A tyrosine on one of the target's helices is the landmark of this site, lying against helix 1 and helix 3 of an 83-residue minibinder. The target is a bacterial SMI1/KNR4 family protein, possibly a single domain of it. All structures and binding effects described here are computed, and only experiment could confirm them.

Target sequence: MASISIKTVLSAMKEHPLVETHRGASEHEIKYFRKIANRPLPVSYKTFLSEIGFAYLGSDILYGLGPDATRATSVLENMVFESVNAEPPMRSTLIPVMGDGAGNHFCLDTAAIKDGDCPVVFWDHEHSRGMMQRPERVSVRFAVWLQRQLKQLSD

Starting binder: HKKPPLLTADEVIKMIEFRFPAVILPEPSPHLEEHFAKLEEFKQQIKDVHEAYGNGEIDEDQAQAQVDEVMKGFHRYMAAQVD

The tyrosine is the target's Y32. Nearby, the target's I36, V80, F81 and V84 form a nonpolar surface covered by binder helix 1, while the binder's N-terminal loop runs past the target's R71 to E20 and Y56. Each candidate is made from the best design so far and compared with it.

## Positions 18 and 19

Changing F to Y at position 18 and R to D at position 19 gives a much poorer predicted binder. Originally, F18 rests against the target's I36, V80, S83 and V84, and R19 touches I36 and V80 while forming a salt bridge with E77. The candidate cannot be placed reliably on the target. A hydroxyl in a nonpolar patch and an acid near the target's E77 are both plausible liabilities, and neither substitution is kept.

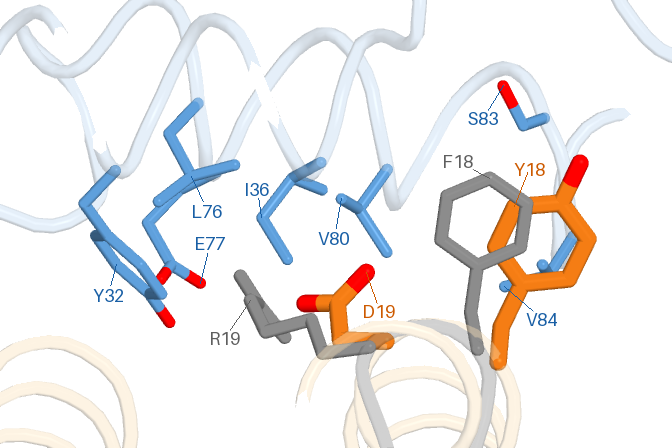
F to Y at 18 and R to D at 19, overlaid on the earlier pose near the target's I36, E77, V80 and V84, with old side chains gray, new ones orange and target residues blue. Dashes in these pictures mark polar contacts in a single prediction; the description keeps to bonds found in a majority of the models.

## Position 1

H to R at position 1 is expected to help. A hydrogen bond to the target's E20 becomes a salt bridge, and contact with its Y56 persists, although the binder's D83 loses a backbone hydrogen bond to the target's K31. Arginine's positive charge plausibly suits the glutamate, and the substitution is carried forward.

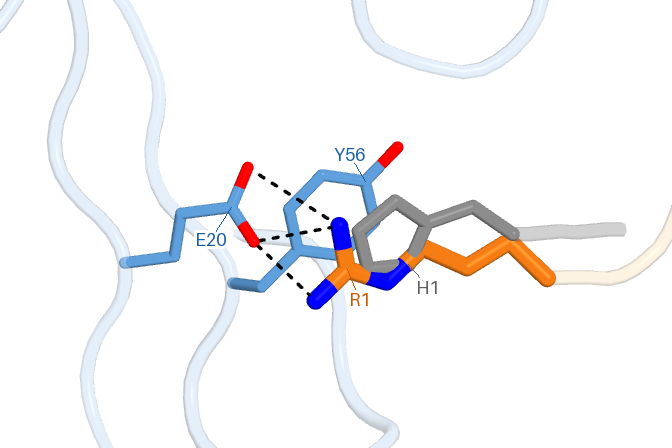
H to R at position 1, with the target's E20 and Y56.

## Position 60

For E to D at position 60, the predicted effect is strongly negative. E60, in binder helix 3, has no lasting contact with the target, yet the candidate's binding mode becomes uncertain. The contacts do not explain this, though aspartate generally favors helices less than glutamate does. E60 stays.

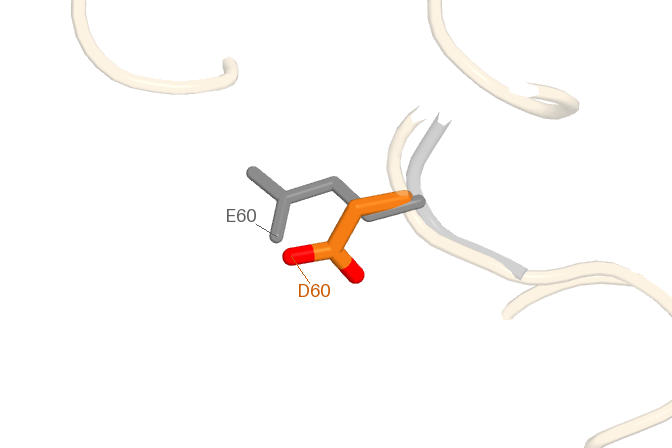
E to D at position 60, overlaid on the earlier pose, with no target residue near enough to draw.

## Positions 15 and 18

With M to Y at position 15 and F to L at position 18, predicted affinity is far lower. M15 lies against the target's E77, V80 and F81, next to the patch that F18 covers. No dependable arrangement emerges for the candidate. A rigid tyrosine may crowd the first site, or leucine may underfill the second, but the pair cannot separate these possibilities and is dropped.

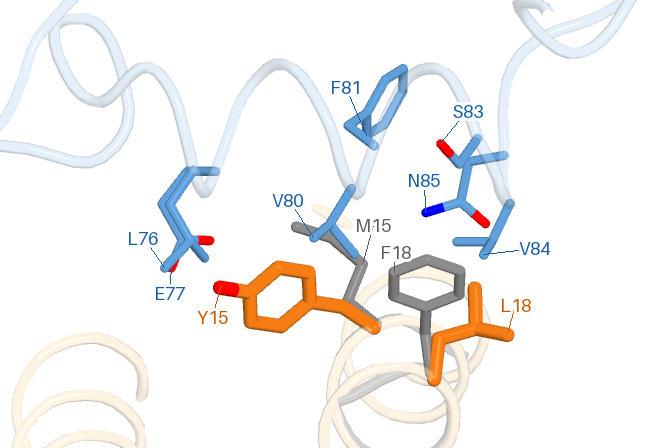
M to Y at 15 and F to L at 18, overlaid on the earlier pose near the target's E77, V80, F81 and V84.

## Positions 15 and 27

The candidate with M to I at position 15 and E to D at position 27 is predicted to bind much worse. Its placement is unresolved, so neither M15's contacts nor the salt bridge from the binder's loop residue E27 to the target's K35 can be followed. Branched isoleucine may fit less readily than flexible methionine, and aspartate has a shorter reach. Either could be responsible, and both are discarded.

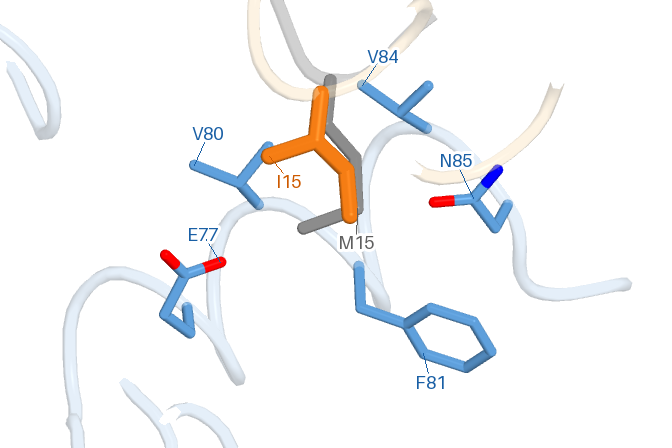
M to I at position 15, with the target's E77, V80, F81, V84 and N85.

## Position 7

L to Q at position 7 is expected to hurt. In the N-terminal loop, L7 nestles against the target's R71 and F81. Glutamine still touches F81 and hydrogen-bonds to R71, which also gains a salt bridge from the binder's D68 and contact with its M71. However, binder residues 4 and 5 lose their hold on R71, and M15 leaves the target's E77. The new contacts apparently do not repay the disturbance, so leucine remains.

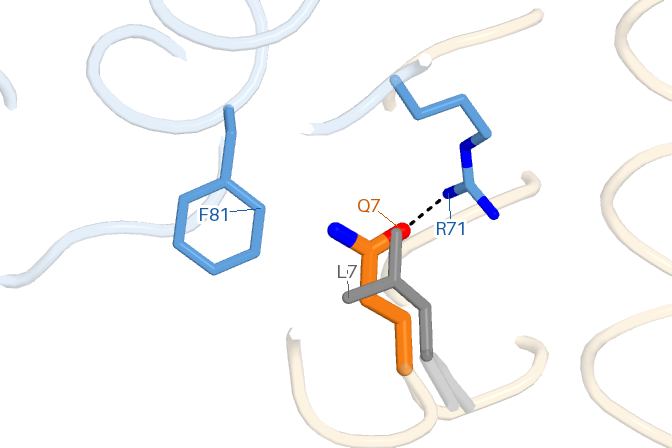
L to Q at position 7, with the target's R71 and F81.

## Positions 1 and 18

Combining R to K at position 1 with F to L at position 18 has a large negative predicted effect. The model finds no convincing placement. Lysine retains the charge that R1 presents to the target's E20, whereas leucine removes the aromatic ring from the patch around its V80. Having appeared in two much poorer candidates, L18 is the likelier cause, though it is not tested alone. The pair is set aside.

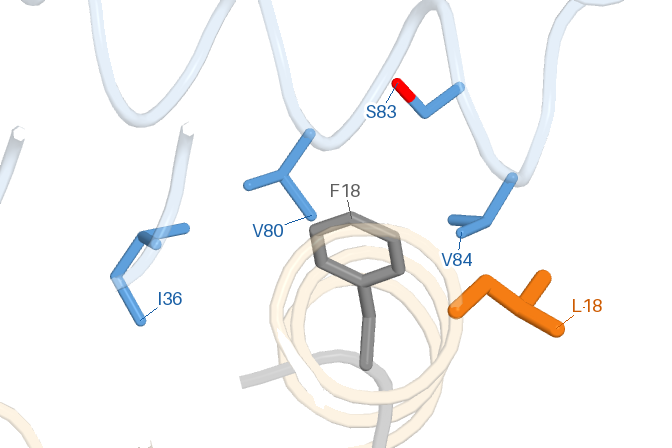
F to L at position 18, overlaid on the earlier pose near the target's I36, V80, S83 and V84.

## Position 75

H to F at position 75 is predicted to make binding far worse. In the best design so far, this helix 3 histidine hydrogen-bonds to the target's E77. Phenylalanine has no ring nitrogen to do the same, which may be why the candidate lacks a well-defined binding mode. Histidine is retained.

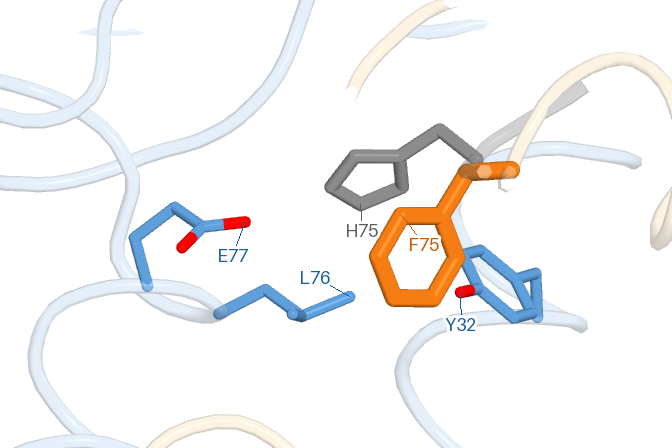
H to F at position 75, overlaid on the earlier pose near the target's Y32, L76 and E77.

## Position 11

Predicted affinity is much lower with E to N at position 11. E11, in binder helix 1, lies against the target's N85 and shares a backbone hydrogen bond with it. The candidate's position on the target is unclear. Asparagine is shorter and a weaker helix former, so it might disturb that contact or the helix itself. It is not adopted.

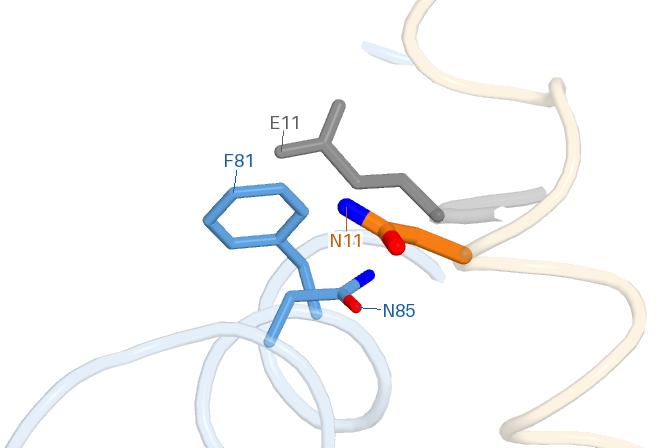
E to N at position 11, overlaid on the earlier pose near the target's F81 and N85.

## Position 5

P to R at position 5 yields a better predicted binder. Both residues make a backbone hydrogen bond to the target's R71, and the arginine side chain finds no partner of its own. Far away, the binder's V82 recovers a backbone hydrogen bond to the target's H28 that is present in the starting design. Removing proline may let the loop settle differently, but the local contacts leave the gain unexplained. R5 joins R1 in the best design so far.

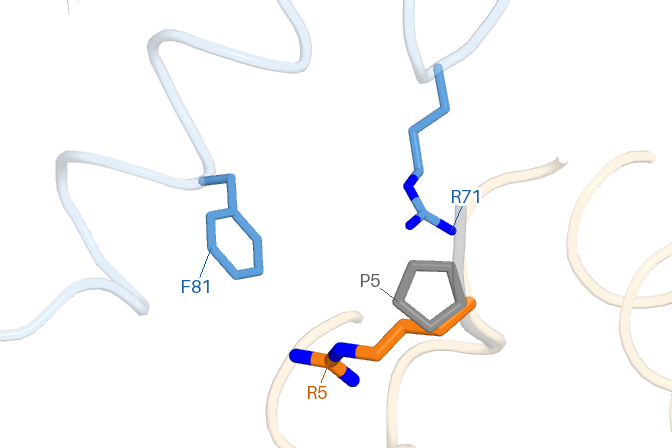
P to R at position 5, with the target's R71 and F81.

## Position 75 with R5 present

In this new background, H to F at position 75 is again expected to hurt greatly. Here H75 leans on the target's Y32, a contact that phenylalanine might seem able to make, yet the candidate has no trustworthy placement. Both results suggest that an aromatic ring is insufficient, and that histidine's polarity or smaller size matters. H75 stays.

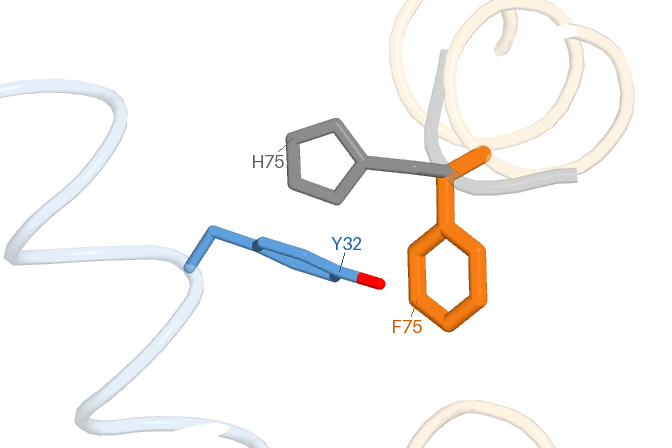
H to F at position 75, overlaid on the earlier pose beside the target's Y32.

## Positions 5 and 7

R to H at position 5 together with L to R at position 7 is predicted to bind far worse. H5 preserves the backbone hydrogen bond to the target's R71. R7 keeps leucine's contacts and adds a salt bridge to the target's E77, while the binder's Q64 gains a hydrogen bond to R71. But R7 also brings positive charge close to R71. Repulsion may outweigh the additions, although a cost from H5 cannot be excluded. Neither is kept.

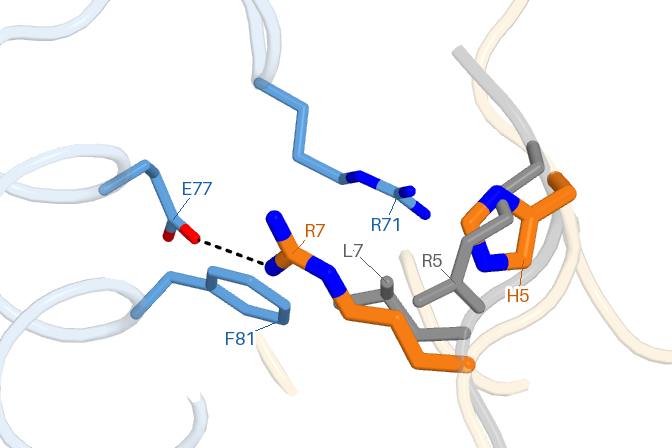
R to H at 5 and L to R at 7, with the target's R71, E77 and F81.

## Aspartate at position 1

The predicted effect of R to D at position 1 is negative and large. R1 pairs with the target's E20 and rests on Y56, whereas the candidate cannot be located with any certainty. A short acidic side chain would probably repel E20 and cover less of the tyrosine, so arginine remains.

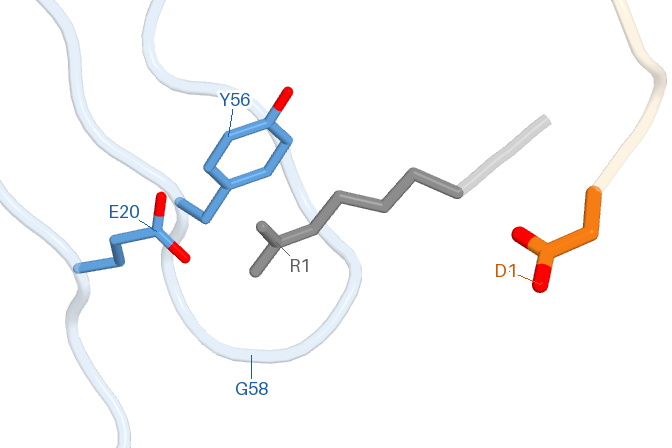
R to D at position 1, overlaid on the earlier pose near the target's E20, Y56 and G58.

## Position 7 with R5 present

L to Q at position 7 once more gives a poorer predicted binder. This time glutamine keeps both of leucine's contacts, with the target's R71 and F81, and adds a hydrogen bond to R71. As before, the binder's M15 loses touch with the target's E77. The repeated result suggests that a nonpolar side chain beside F81 is worth more than the hydrogen bond, and L7 is retained.

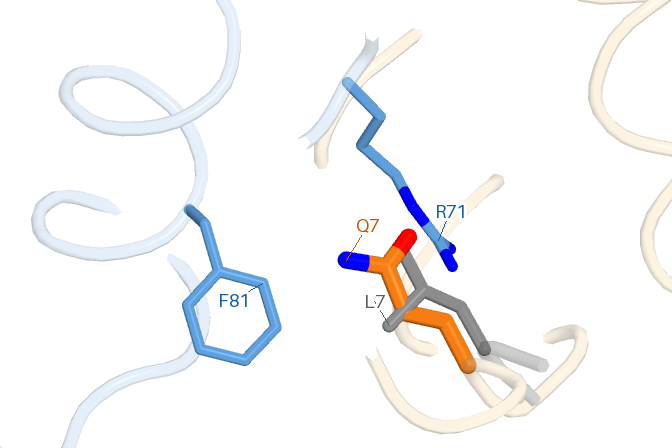
L to Q at position 7, beside the target's R71 and F81.

## Glutamate at position 1

R to E at position 1 leaves predicted affinity far lower. Like aspartate, glutamate gives no reliable binding mode and cannot replace the salt bridge to the target's E20. Since extra length brings no rescue, negative charge is the likely problem. The substitution is dropped.

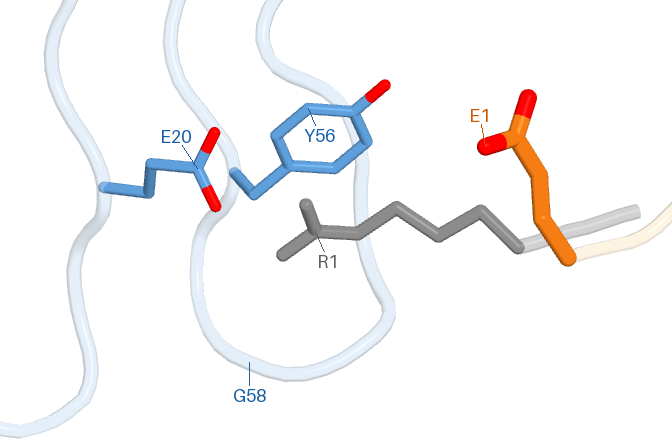
R to E at position 1, overlaid on the earlier pose near the target's E20, Y56 and G58.

## Position 40

With E to Q at position 40, predicted binding is essentially unchanged. Neither residue at this helix 2 position engages the target consistently, so the lost charge probably matters little. The best design so far keeps E40.

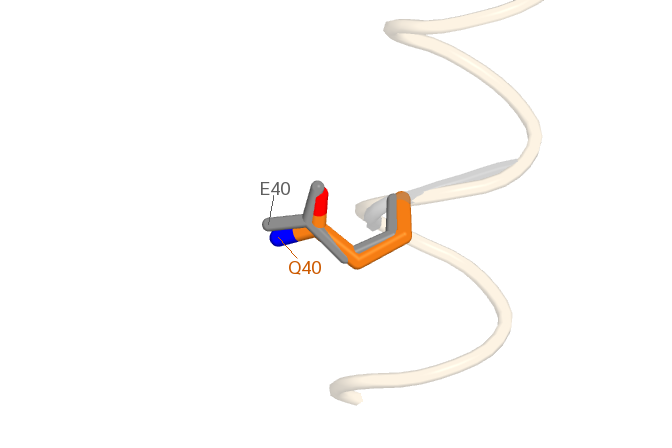
E to Q at position 40, with no target residue near enough to draw.

## Positions 19 and 26

R to I at position 19 and P to S at position 26 are together expected to help. Isoleucine keeps contact with the target's I36 and V80 but gives up L76 and the salt bridge to E77. In the following loop, serine hydrogen-bonds to the target's K35, where proline has no regular partner. Contact with I36 also shifts from the binder's A22 to V23. A compact nonpolar side chain may suit I36 and V80, and the new hydrogen bond may contribute, but the credit cannot be divided. Both are carried forward.

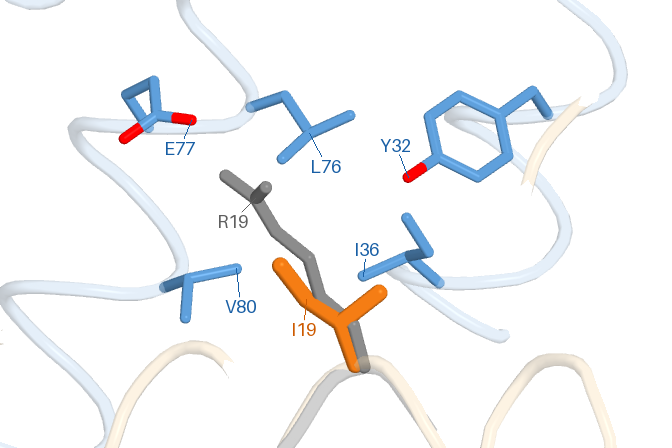
R to I at position 19, with the target's Y32, I36, L76, E77 and V80.

## Histidine at position 1

Reverting R to H at position 1 makes no clear difference to predicted affinity. The salt bridge to the target's E20 becomes a hydrogen bond again, contact with Y56 survives, and the binder's V82 loses its backbone hydrogen bond to the target's H28. Arginine's earlier advantage therefore seems to depend on the background, or is less secure than it first appears. R1 is kept.

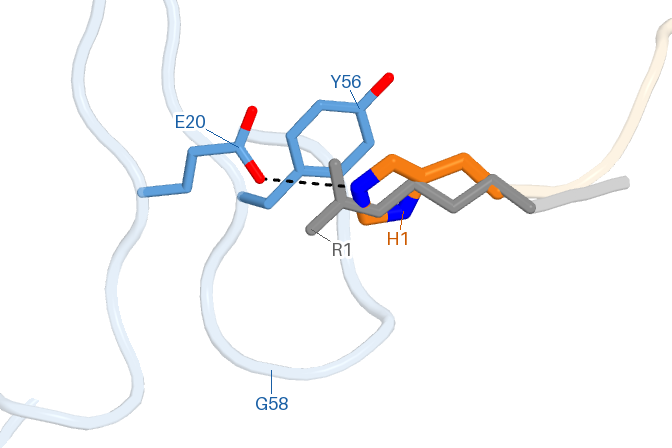
R to H at position 1, with the target's E20, Y56 and G58.

## Position 26

S to D at position 26 is predicted to bind about equally well. Aspartate lies against the target's K35 and turns serine's hydrogen bond into a salt bridge, but the binder's E27 loses its own salt bridge to that lysine. The neighboring acids appear simply to trade one partner, and serine stays.

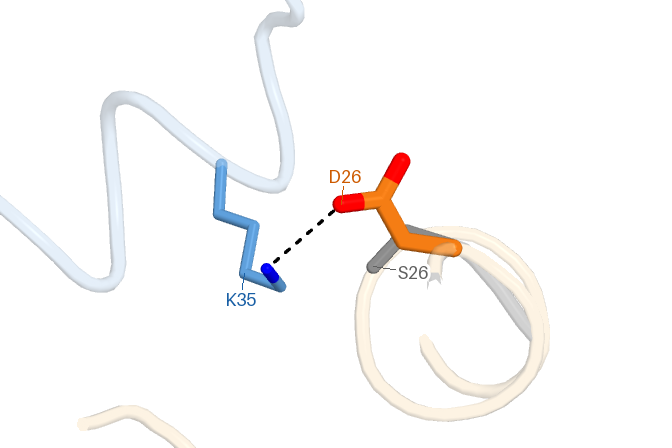
S to D at position 26, with the target's K35.

## The resulting design

The best design overall carries H to R at position 1, P to R at position 5, R to I at position 19 and P to S at position 26. It is predicted to bind far better than the starting design, with a confidently modelled interface.

Final binder: RKKPRLLTADEVIKMIEFIFPAVILSEPSPHLEEHFAKLEEFKQQIKDVHEAYGNGEIDEDQAQAQVDEVMKGFHRYMAAQVD

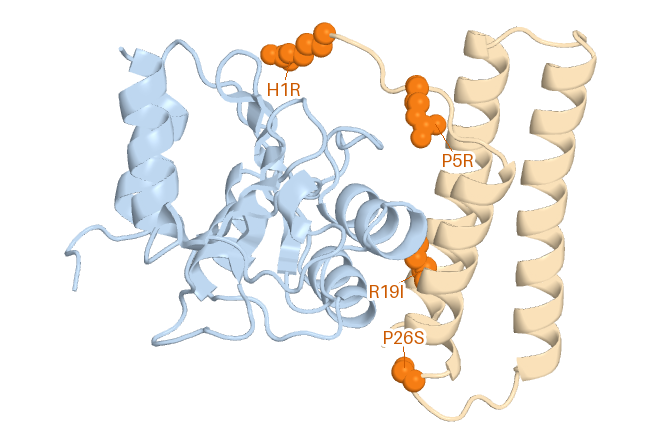
The whole final complex, with the target pale blue, the binder pale orange and the side chains that differ from the start as orange spheres.

The predictions favor a nonpolar core in which the binder's L7, M15, F18 and I19 cover the target's I36, V80, F81 and V84. Leucine is preferred at position 7, and every candidate that alters M15 or F18 fares much worse, although always with a second substitution. Against the target's Y32, the modelled binder places V23, M78, A79, V82 and H75, whose polar ring can hydrogen-bond to both Y32 and E77.

Around this core, the predictions favor arginine or histidine at position 1, facing the target's E20 and Y56, and arginine over proline at position 5. The target's K35 is served either by S26 with E27 or by D26. The predictions argue against acids at position 1, glutamine and probably positive charge at position 7, asparagine in place of E11, phenylalanine at position 75, and aspartate in place of E60, even though that residue lies away from the interface.